The starting design is a 77-residue minibinder modelled against a PilZ domain-containing protein from unclassified Acidobacteriota, whose sequence here may be a single domain of that protein.

Target: MHNSEGRFIRSGFHRASRYPFAASIELTDVQSDRLLSARTTNLGLFGCYVHTTGPFPAGTKVSLRITHGGTSVAALGKVAHCNQNSGMGIAFTSIEPLSKAILEKWLASLRTG

Starting design: SNQYTFNFFAFVPEEFREEGERFERRFERKKRRLLRRIRREGASEEEAQRRLSEFFKEQFDALMEMLEEAEERRRRQ

Predicted starting complex, target first:
């Protein structure tokens, strides 16, 4: 965890914290109702990264929906960090059980290839 | 300045509270060192913002990795 280079675990048995994952995402700033449509670049159990040149500021509370392969995951989250030229990292703060099951299924598929 | 340390540790699940707190202490130390280095090097405001943004992204990624590893260990027990 301190710099990923310091670990000795073989990648074949280790779950990554986030996986490359390109999917459509819609985020709504829950306080302003501003909508942002963009794409993810990675996804994990606790968050994702969103590629955009117009990220919401860090601290923004969001409602989000990620769509992949005909199914969707909805969650509440918060912008953890942002960079105007690359995007923003989102921490998931609340996920309903049905969405969490779908998220876990997506991640299991990404681990097996 | 406070835009760099807004409350993103608050989402750490209670069962991983001690690991999260340990991570946060190391994070704060690293942040302080980075800010001192930026100041001493005389970095422009733009370069300072870029370096801090990269640092926060790296730390967020590391925190996510720690949480996933902790969750995996919990599920195997």
């Amino acid at each position: 965890m301190h710099n990923s280079e310091g670990r000795f675990i073989r990648s074949g048995f280790h779950r990554a914290s986030r996986y490359p994952f390109a999917a459509s995402i819609e985020l709504t700033d829950v306080q302003s109702d501003r909508l942002l449509s963009a794409r993810t670049t990675n996804l994990g159990l606790f968050g994702c990264y969103v590629h955009t040149t117009g990220p919401f500021p860090a601290g923004t509370k969001v409602s989000l929906r990620i769509t992949h392969g005909g199914t969707s995951v909805a969650a509440l989250g918060k912008v953890a960090h942002c960079n105007q030229n690359s995007g923003m990292g989102i921490a998931f703060t609340s996920i309903e059980p049905l969405s969490k099951a779908i998220l876990e299924k997506w991640l299991a598929s990404l681990r097996t290839g | 300045s406070n835009q760099y340390t807004f409350n993103f540790f608050a989402f750490v699940p209670e069962e991983f509270r001690e690991e999260g707190e340990r991570f946060e202490r190391r994070f704060e130390r690293k942040k302080r060192r980075l800010l001192r280095r930026i100041r001493r090097e005389g970095a422009s405001e733009e370069e300072a913002q870029r370096r801090l943004s990269e640092f926060f992204k790296e730390q967020f990624d590391a925190l996510m990795e720690m949480l996933e590893e902790a969750e995996e260990r919990r599920r195997r027990q």

The binder lays its second helix across the target. From that helix, K57 touches target H81, and F60 rests among target R18, A80, H81, G89, I90 and A91. Binder M64, L67 and E68 surround target F46, while D61, E72 and R75 form salt bridges with target R18, R15 and E104, respectively. From the binder's N-terminal loop, F6 reaches target A58 and G59, and F11 reaches target A91.

All structures and binding outcomes here come from computation rather than measurement. Each design is compared with the parent sequence, meaning the best one found up to that point.

## Design 1: A10E

What happens when A10E puts a negative charge in the binder's N-terminal loop?

Prediction: The replacement is advantageous. Alanine has no lasting contact with the target, whereas the longer glutamate forms a salt bridge with K78 on a target strand. That charge pairing probably accounts for the gain, and E10 joins the parent sequence.

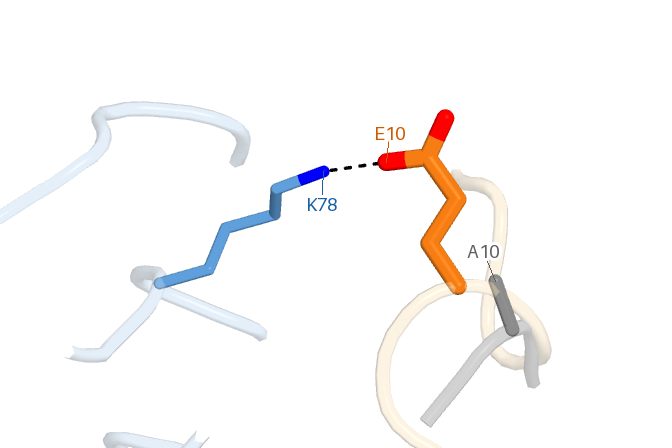
A10E is shown near target K78, with the old side chain in gray, the new one in orange and target residues in blue. The close-ups each come from a single predicted structure, whose polar contacts are dashed; the text goes by what most predictions agree on, which may be fewer bonds.

## Design 2: M64R, L67A and E69K

How does the second helix respond to M64R, L67A and E69K together?

Prediction: The combination is expected to be severely damaging. In the parent sequence, M64 and L67 lie against target F46, while E69 has no regular partner. The new design cannot be placed reliably on the target. Losing nonpolar cover for F46 is a plausible cause, but no single replacement can be blamed, and none is kept.

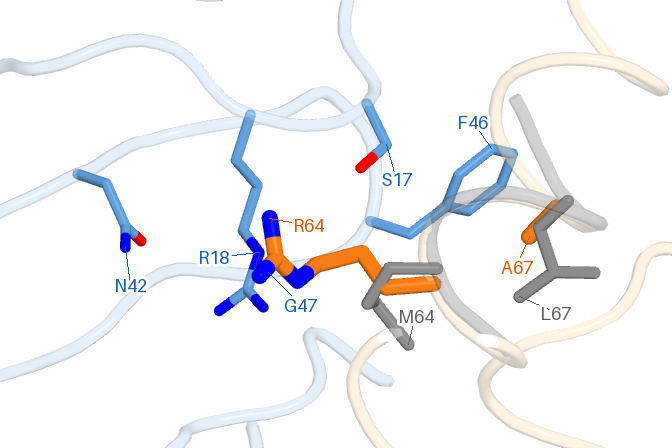
M64R and L67A are overlaid on the earlier design's pose, near target S17, R18, N42, F46 and G47.

## Design 3: E69D

Does it matter if E69D shortens an acidic side chain on the second helix?

Prediction: This replacement is tolerated, leaving the design about level. Unlike glutamate, D69 forms a salt bridge with target R15. The binder also moves, so that its F6 leaves target A80 and its R75 no longer sits near the like charge of target R15. These changes may offset one another. The parent sequence keeps E69.

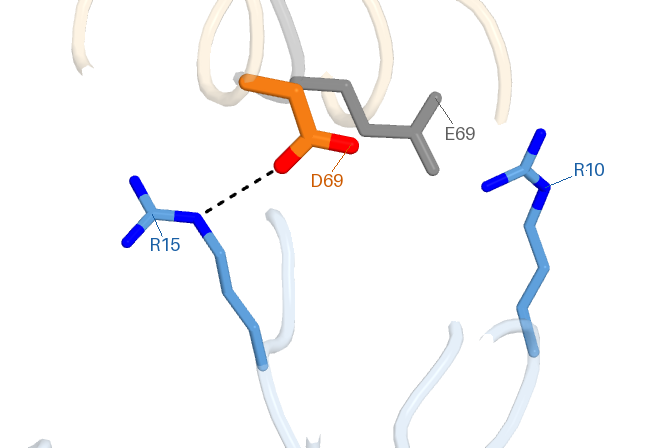
E69D appears with target R10 and R15.

## Design 4: L67K

What follows from L67K, which brings a positive charge to the second helix?

Prediction: Lysine here is predicted to be damaging. Leucine lies against the ring of target F46, and with lysine no dependable binding arrangement emerges. A flexible, charged side chain is probably a poorer partner for that nonpolar ring, so L67 stays.

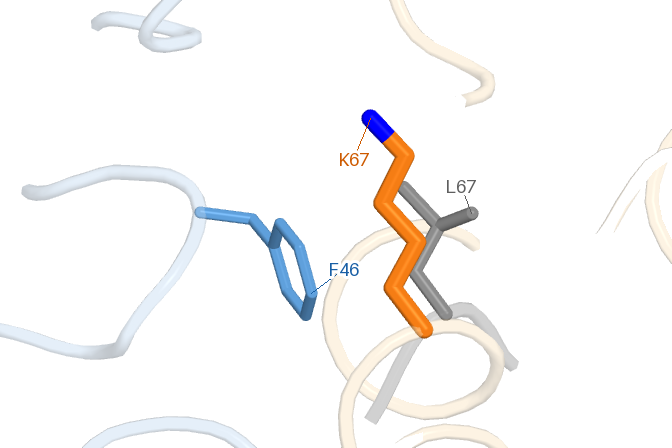
L67K is drawn beside target F46.

## Design 5: F60L

Can leucine stand in for phenylalanine in the second helix, as in F60L?

Prediction: The replacement proves very damaging in the model. F60 spreads over target A80, H81, G89, I90 and A91 and also touches R18, but the leucine design has no trustworthy placement. Small residues such as glycine and alanine leave room for a broad, flat ring, which leucine presumably cannot fill. F60 is retained.

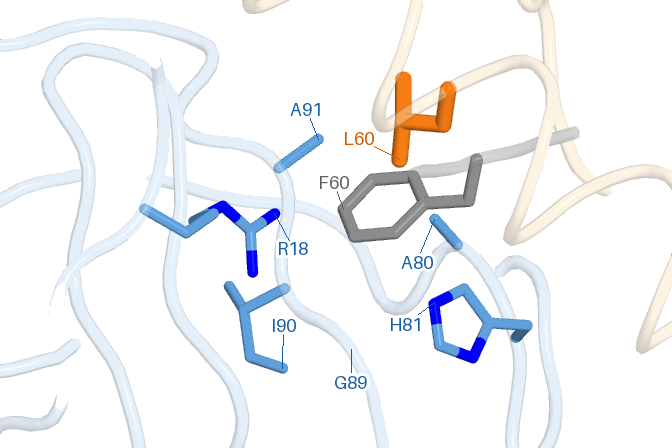
F60L is shown among target R18, A80, H81, G89, I90 and A91.

## Design 6: K57L

What if K57L exchanges a charge on the second helix for a branched hydrocarbon?

Prediction: The exchange is expected to be damaging. K57 lies alongside target H81, and with leucine the binder's position becomes uncertain. Lysine's reach or its charged tip may matter, though the contact alone does not say which. The parent sequence is unchanged.

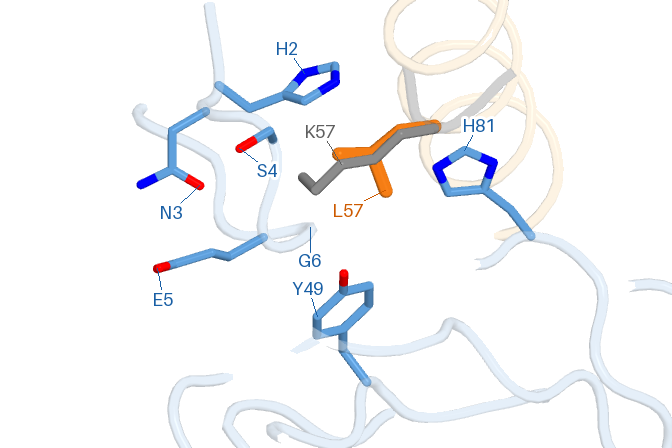
K57L is pictured with target Y49, H81 and N-terminal residues H2 to G6.

## Design 7: F9K

How does the binder fare when F9K swaps a ring in its loop for lysine?

Prediction: F9K comes out as advantageous. Neither residue touches the target consistently. Farther away, binder E72 stops lying against target R15, and binder R75 moves away from that same positive residue. Less repulsion could help, as could removing an unused hydrophobic ring, but the contacts give no clear explanation. K9 is carried forward alongside E10.

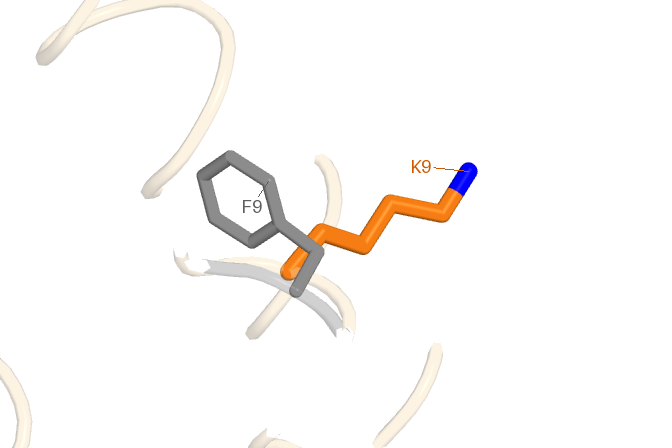
F9K is shown with no target residue close enough to draw.

## Design 8: L67T

What does the smaller threonine of L67T do in the second helix?

Prediction: A strongly damaging effect is predicted. Where leucine meets target F46, threonine leaves the design without a convincing fit. It is shorter, more polar and less suited to a helix. Together with L67K, this suggests that the position needs nonpolar bulk against the target's ring, and L67 remains.

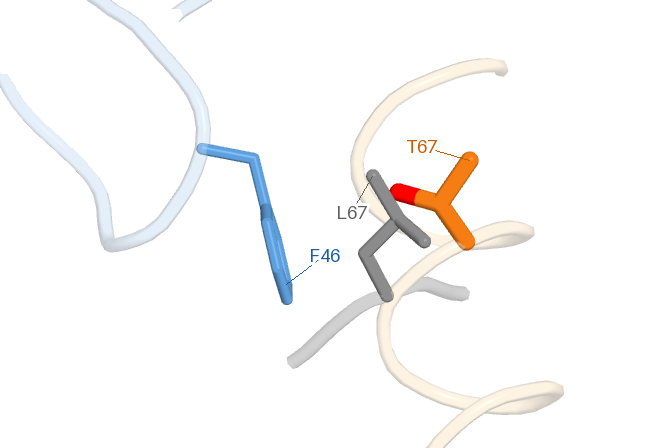
L67T appears next to target F46.

## Design 9: F60L

What does F60L do now that the parent sequence carries K9?

Prediction: It is again severely damaging. The parent's ring still covers the target surface around A80, G89 and A91, and the leucine version again cannot be positioned reliably. The repeat supports the inference that hydrophobicity is not enough without the right size and shape. F60 stays.

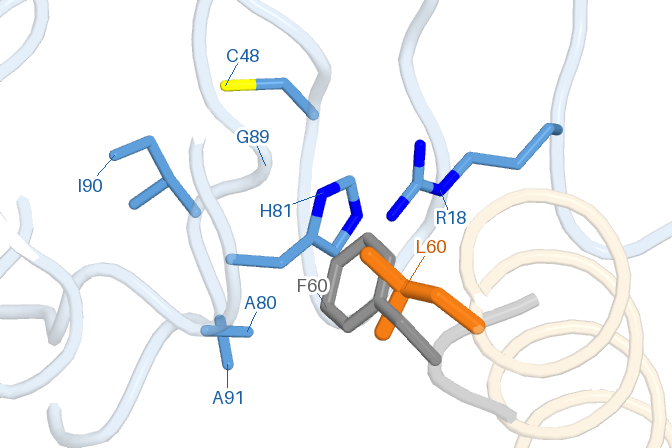
F60L is drawn with target R18, C48, A80, H81, G89, I90 and A91.

## Design 10: K57M

How does K57M, with its long, unbranched side chain, compare with the parent sequence?

Prediction: Methionine is computed to be highly damaging. K57 touches target H81, while the methionine design has no well-defined place on the target. Methionine approximates lysine's shape but, like leucine, lacks its amino group. The two results suggest that the charged, polar tip matters, although no salt bridge shows why. K57 is kept.

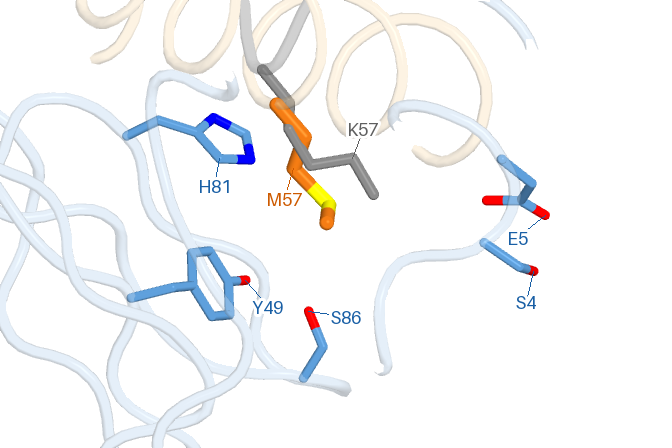
K57M is shown near target S4, E5, Y49, H81 and S86.

## Design 11: N7I, F11V and Q49K

What comes of combining N7I and F11V in the loop with Q49K in the second helix?

Prediction: Together they are strongly advantageous. N7 has no stable contact, but I7 nestles against target A58, K78 and A80 and makes a backbone-to-backbone hydrogen bond with A80. V11 keeps phenylalanine's contacts with target A80 and A91 while giving up K78 and T93. Neither glutamine nor lysine at binder position 49 engages the target.

The binder settles differently. Its F6 meets target H81, its K9 gains a backbone hydrogen bond with target K78, and its F16 reaches target F46. Meanwhile, binder K57 leaves target H81, F60 leaves target A91, and D61 loses its salt bridge to target R18. Isoleucine and valine both favor extended backbones, so the loop may fit better along the target strand. The credit cannot be divided among the replacements, and all three enter the parent sequence.

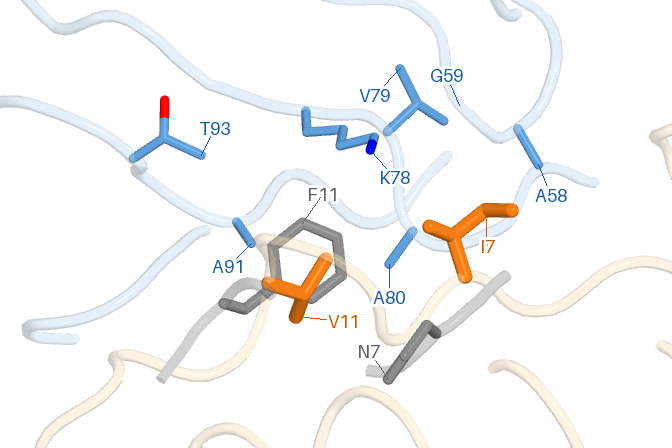
F11V and N7I are shown with target A58, G59, K78, V79, A80, A91 and T93.

## Design 12: F56E

What is the effect of F56E, an acid in place of a ring on the second helix?

Prediction: The effect is expected to be very damaging. F56 rests against target H81, which glutamate only grazes. Binder D61 regains its salt bridge with target R18 but loses a hydrogen bond to target N42, and binder S53 no longer lies against target N83. The lost nonpolar surface beside H81 likely matters most. F56 is retained.

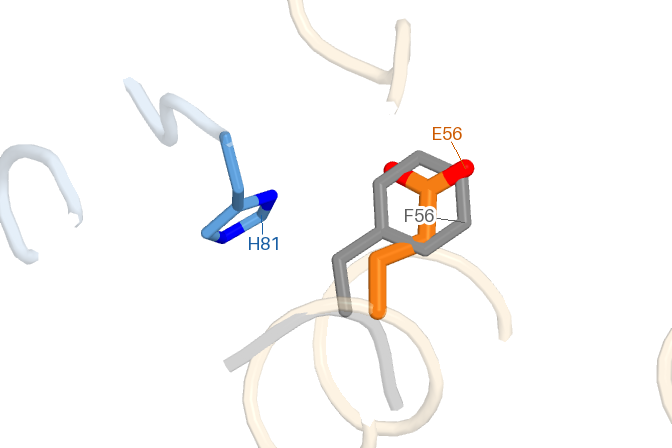
F56E is pictured beside target H81.

## Design 13: E65D

Does the shorter acid of E65D change how the second helix performs?

Prediction: It is tolerated, with no real gain or loss. E65 only brushes target S17 and R18, whereas D65 hydrogen bonds to S17. Binder D61 gains contact and a salt bridge with target R18, and binder T5 reaches target A58. Polar bonds may add little here because water competes for them. The parent sequence keeps E65.

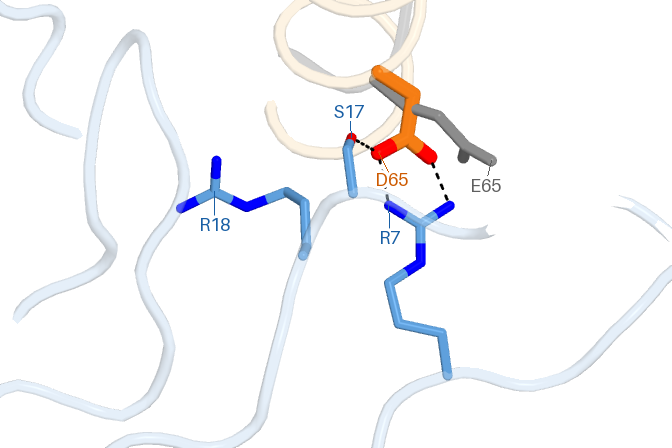
E65D appears with target R7, S17 and R18.

## Design 14: V11P

How does the loop respond to the proline of V11P?

Prediction: The model finds the replacement severely damaging. Valine sits against target A80 and A91, but proline just skims A91 and F92. Binder E10 loses its salt bridge to target K78, and S53 loses its packing against target N83. Binder K57 trades target Y49 for H81, and F60 picks up target R18 and A91, without rescuing the design. Proline's constrained backbone probably pulls the loop out of position, so V11 stays.

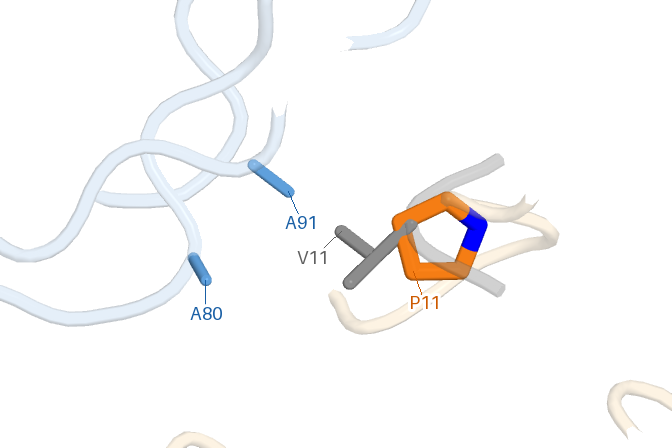
V11P is drawn near target A80 and A91.

## Design 15: E10A

What happens when E10A restores the loop's original alanine?

Prediction: The reversal is damaging. The salt bridge with target K78 disappears, and alanine makes only glancing contact with target K78 and T93. A new contact between binder D61 and target R18 does not compensate. This mirrors A10E and suggests that the charge pair still contributes after the loop's other replacements. E10 is kept.

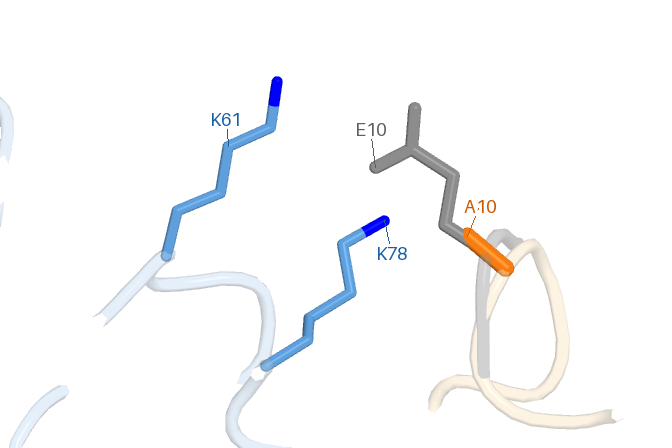
E10A is shown with target K61 and K78.

## Design 16: F56M

Can a flexible methionine take the ring's place in the second helix, as in F56M?

Prediction: Methionine is predicted to be tolerated, performing about as well as phenylalanine. M56 preserves the contact with target H81, and binder T5 gains one with target A58. Set beside F56E, this suggests that the position needs a sizeable nonpolar side chain, aromatic or not. With no clear gain, the parent sequence retains F56.

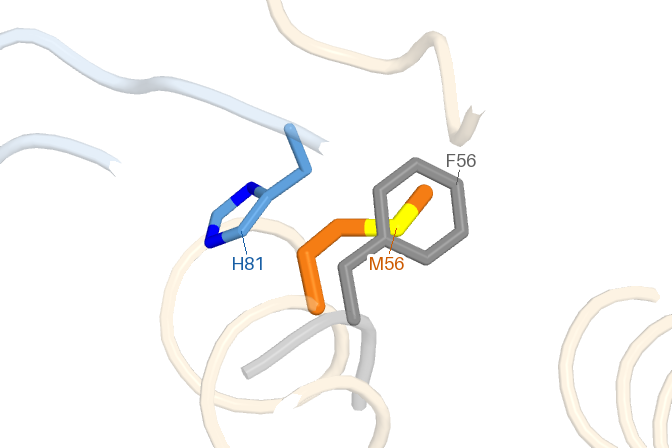
F56M appears beside target H81.

## Design 17: P13K

What results when P13K puts lysine in place of a loop proline?

Prediction: A highly damaging outcome is expected. P13 touches target F46, while lysine finds no lasting partner. The binder shifts, separating its F16 from target F46, breaking K9's backbone hydrogen bond with target K78 and loosening S53 from target N83. New packing by binder E10, K57 and F60 against target K78, H81 and R18, respectively, does not make up for this. Proline probably both shapes the loop and helps cover F46, and it stays.

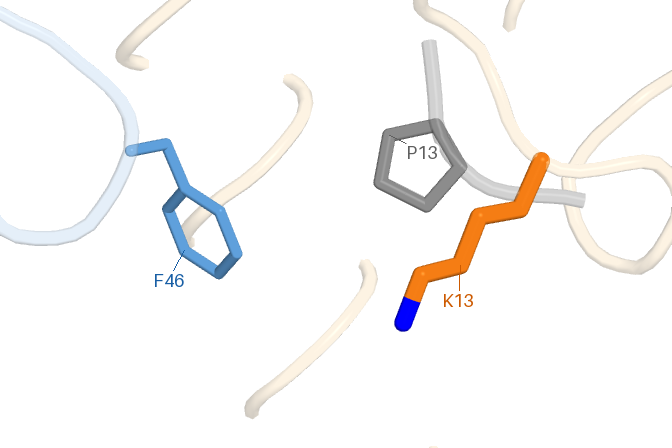
P13K is pictured near target F46.

## What this target favors

The best overall is design 11, carrying N7I, F9K, A10E, F11V and Q49K. It is predicted to be far better than the starting design, and its interface is modelled with confidence.

Final design: SNQYTFIFKEVVPEEFREEGERFERRFERKKRRLLRRIRREGASEEEAKRRLSEFFKEQFDALMEMLEEAEERRRRQ

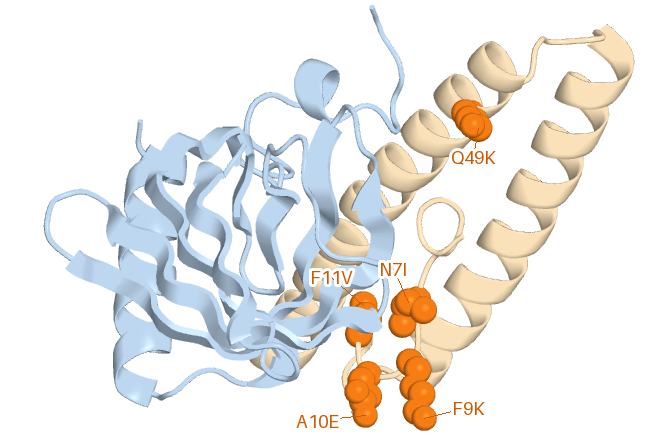
The final complex shows the target in pale blue, the binder in pale orange and side chains that differ from the start as orange spheres.

On the binder's second helix, the predictions favor phenylalanine at position 60, lying over target C48, Y49, A80, G89 and I90. They favor phenylalanine or methionine at 56 against target H81, and lysine at 57, which ends up beside target Y49. Target F46 appears to want nonpolar neighbors, notably binder L67 and P13, accompanied by M64 and F16.

In the binder's loop, the predictions favor glutamate at 10 to pair with target K78, and lysine over phenylalanine at 9. The compact hydrophobic residues I7 and V11 fit around target A80, though their benefit is seen only jointly with Q49K.

The replacements that the predictions disfavor are leucine at binder position 60, glutamate at 56, leucine or methionine at 57, lysine or threonine at 67, proline at 11, alanine at 10 and lysine at 13. Aspartate at 65 or 69 adds polar contacts without a predicted gain, so a new bond alone does not make a better design.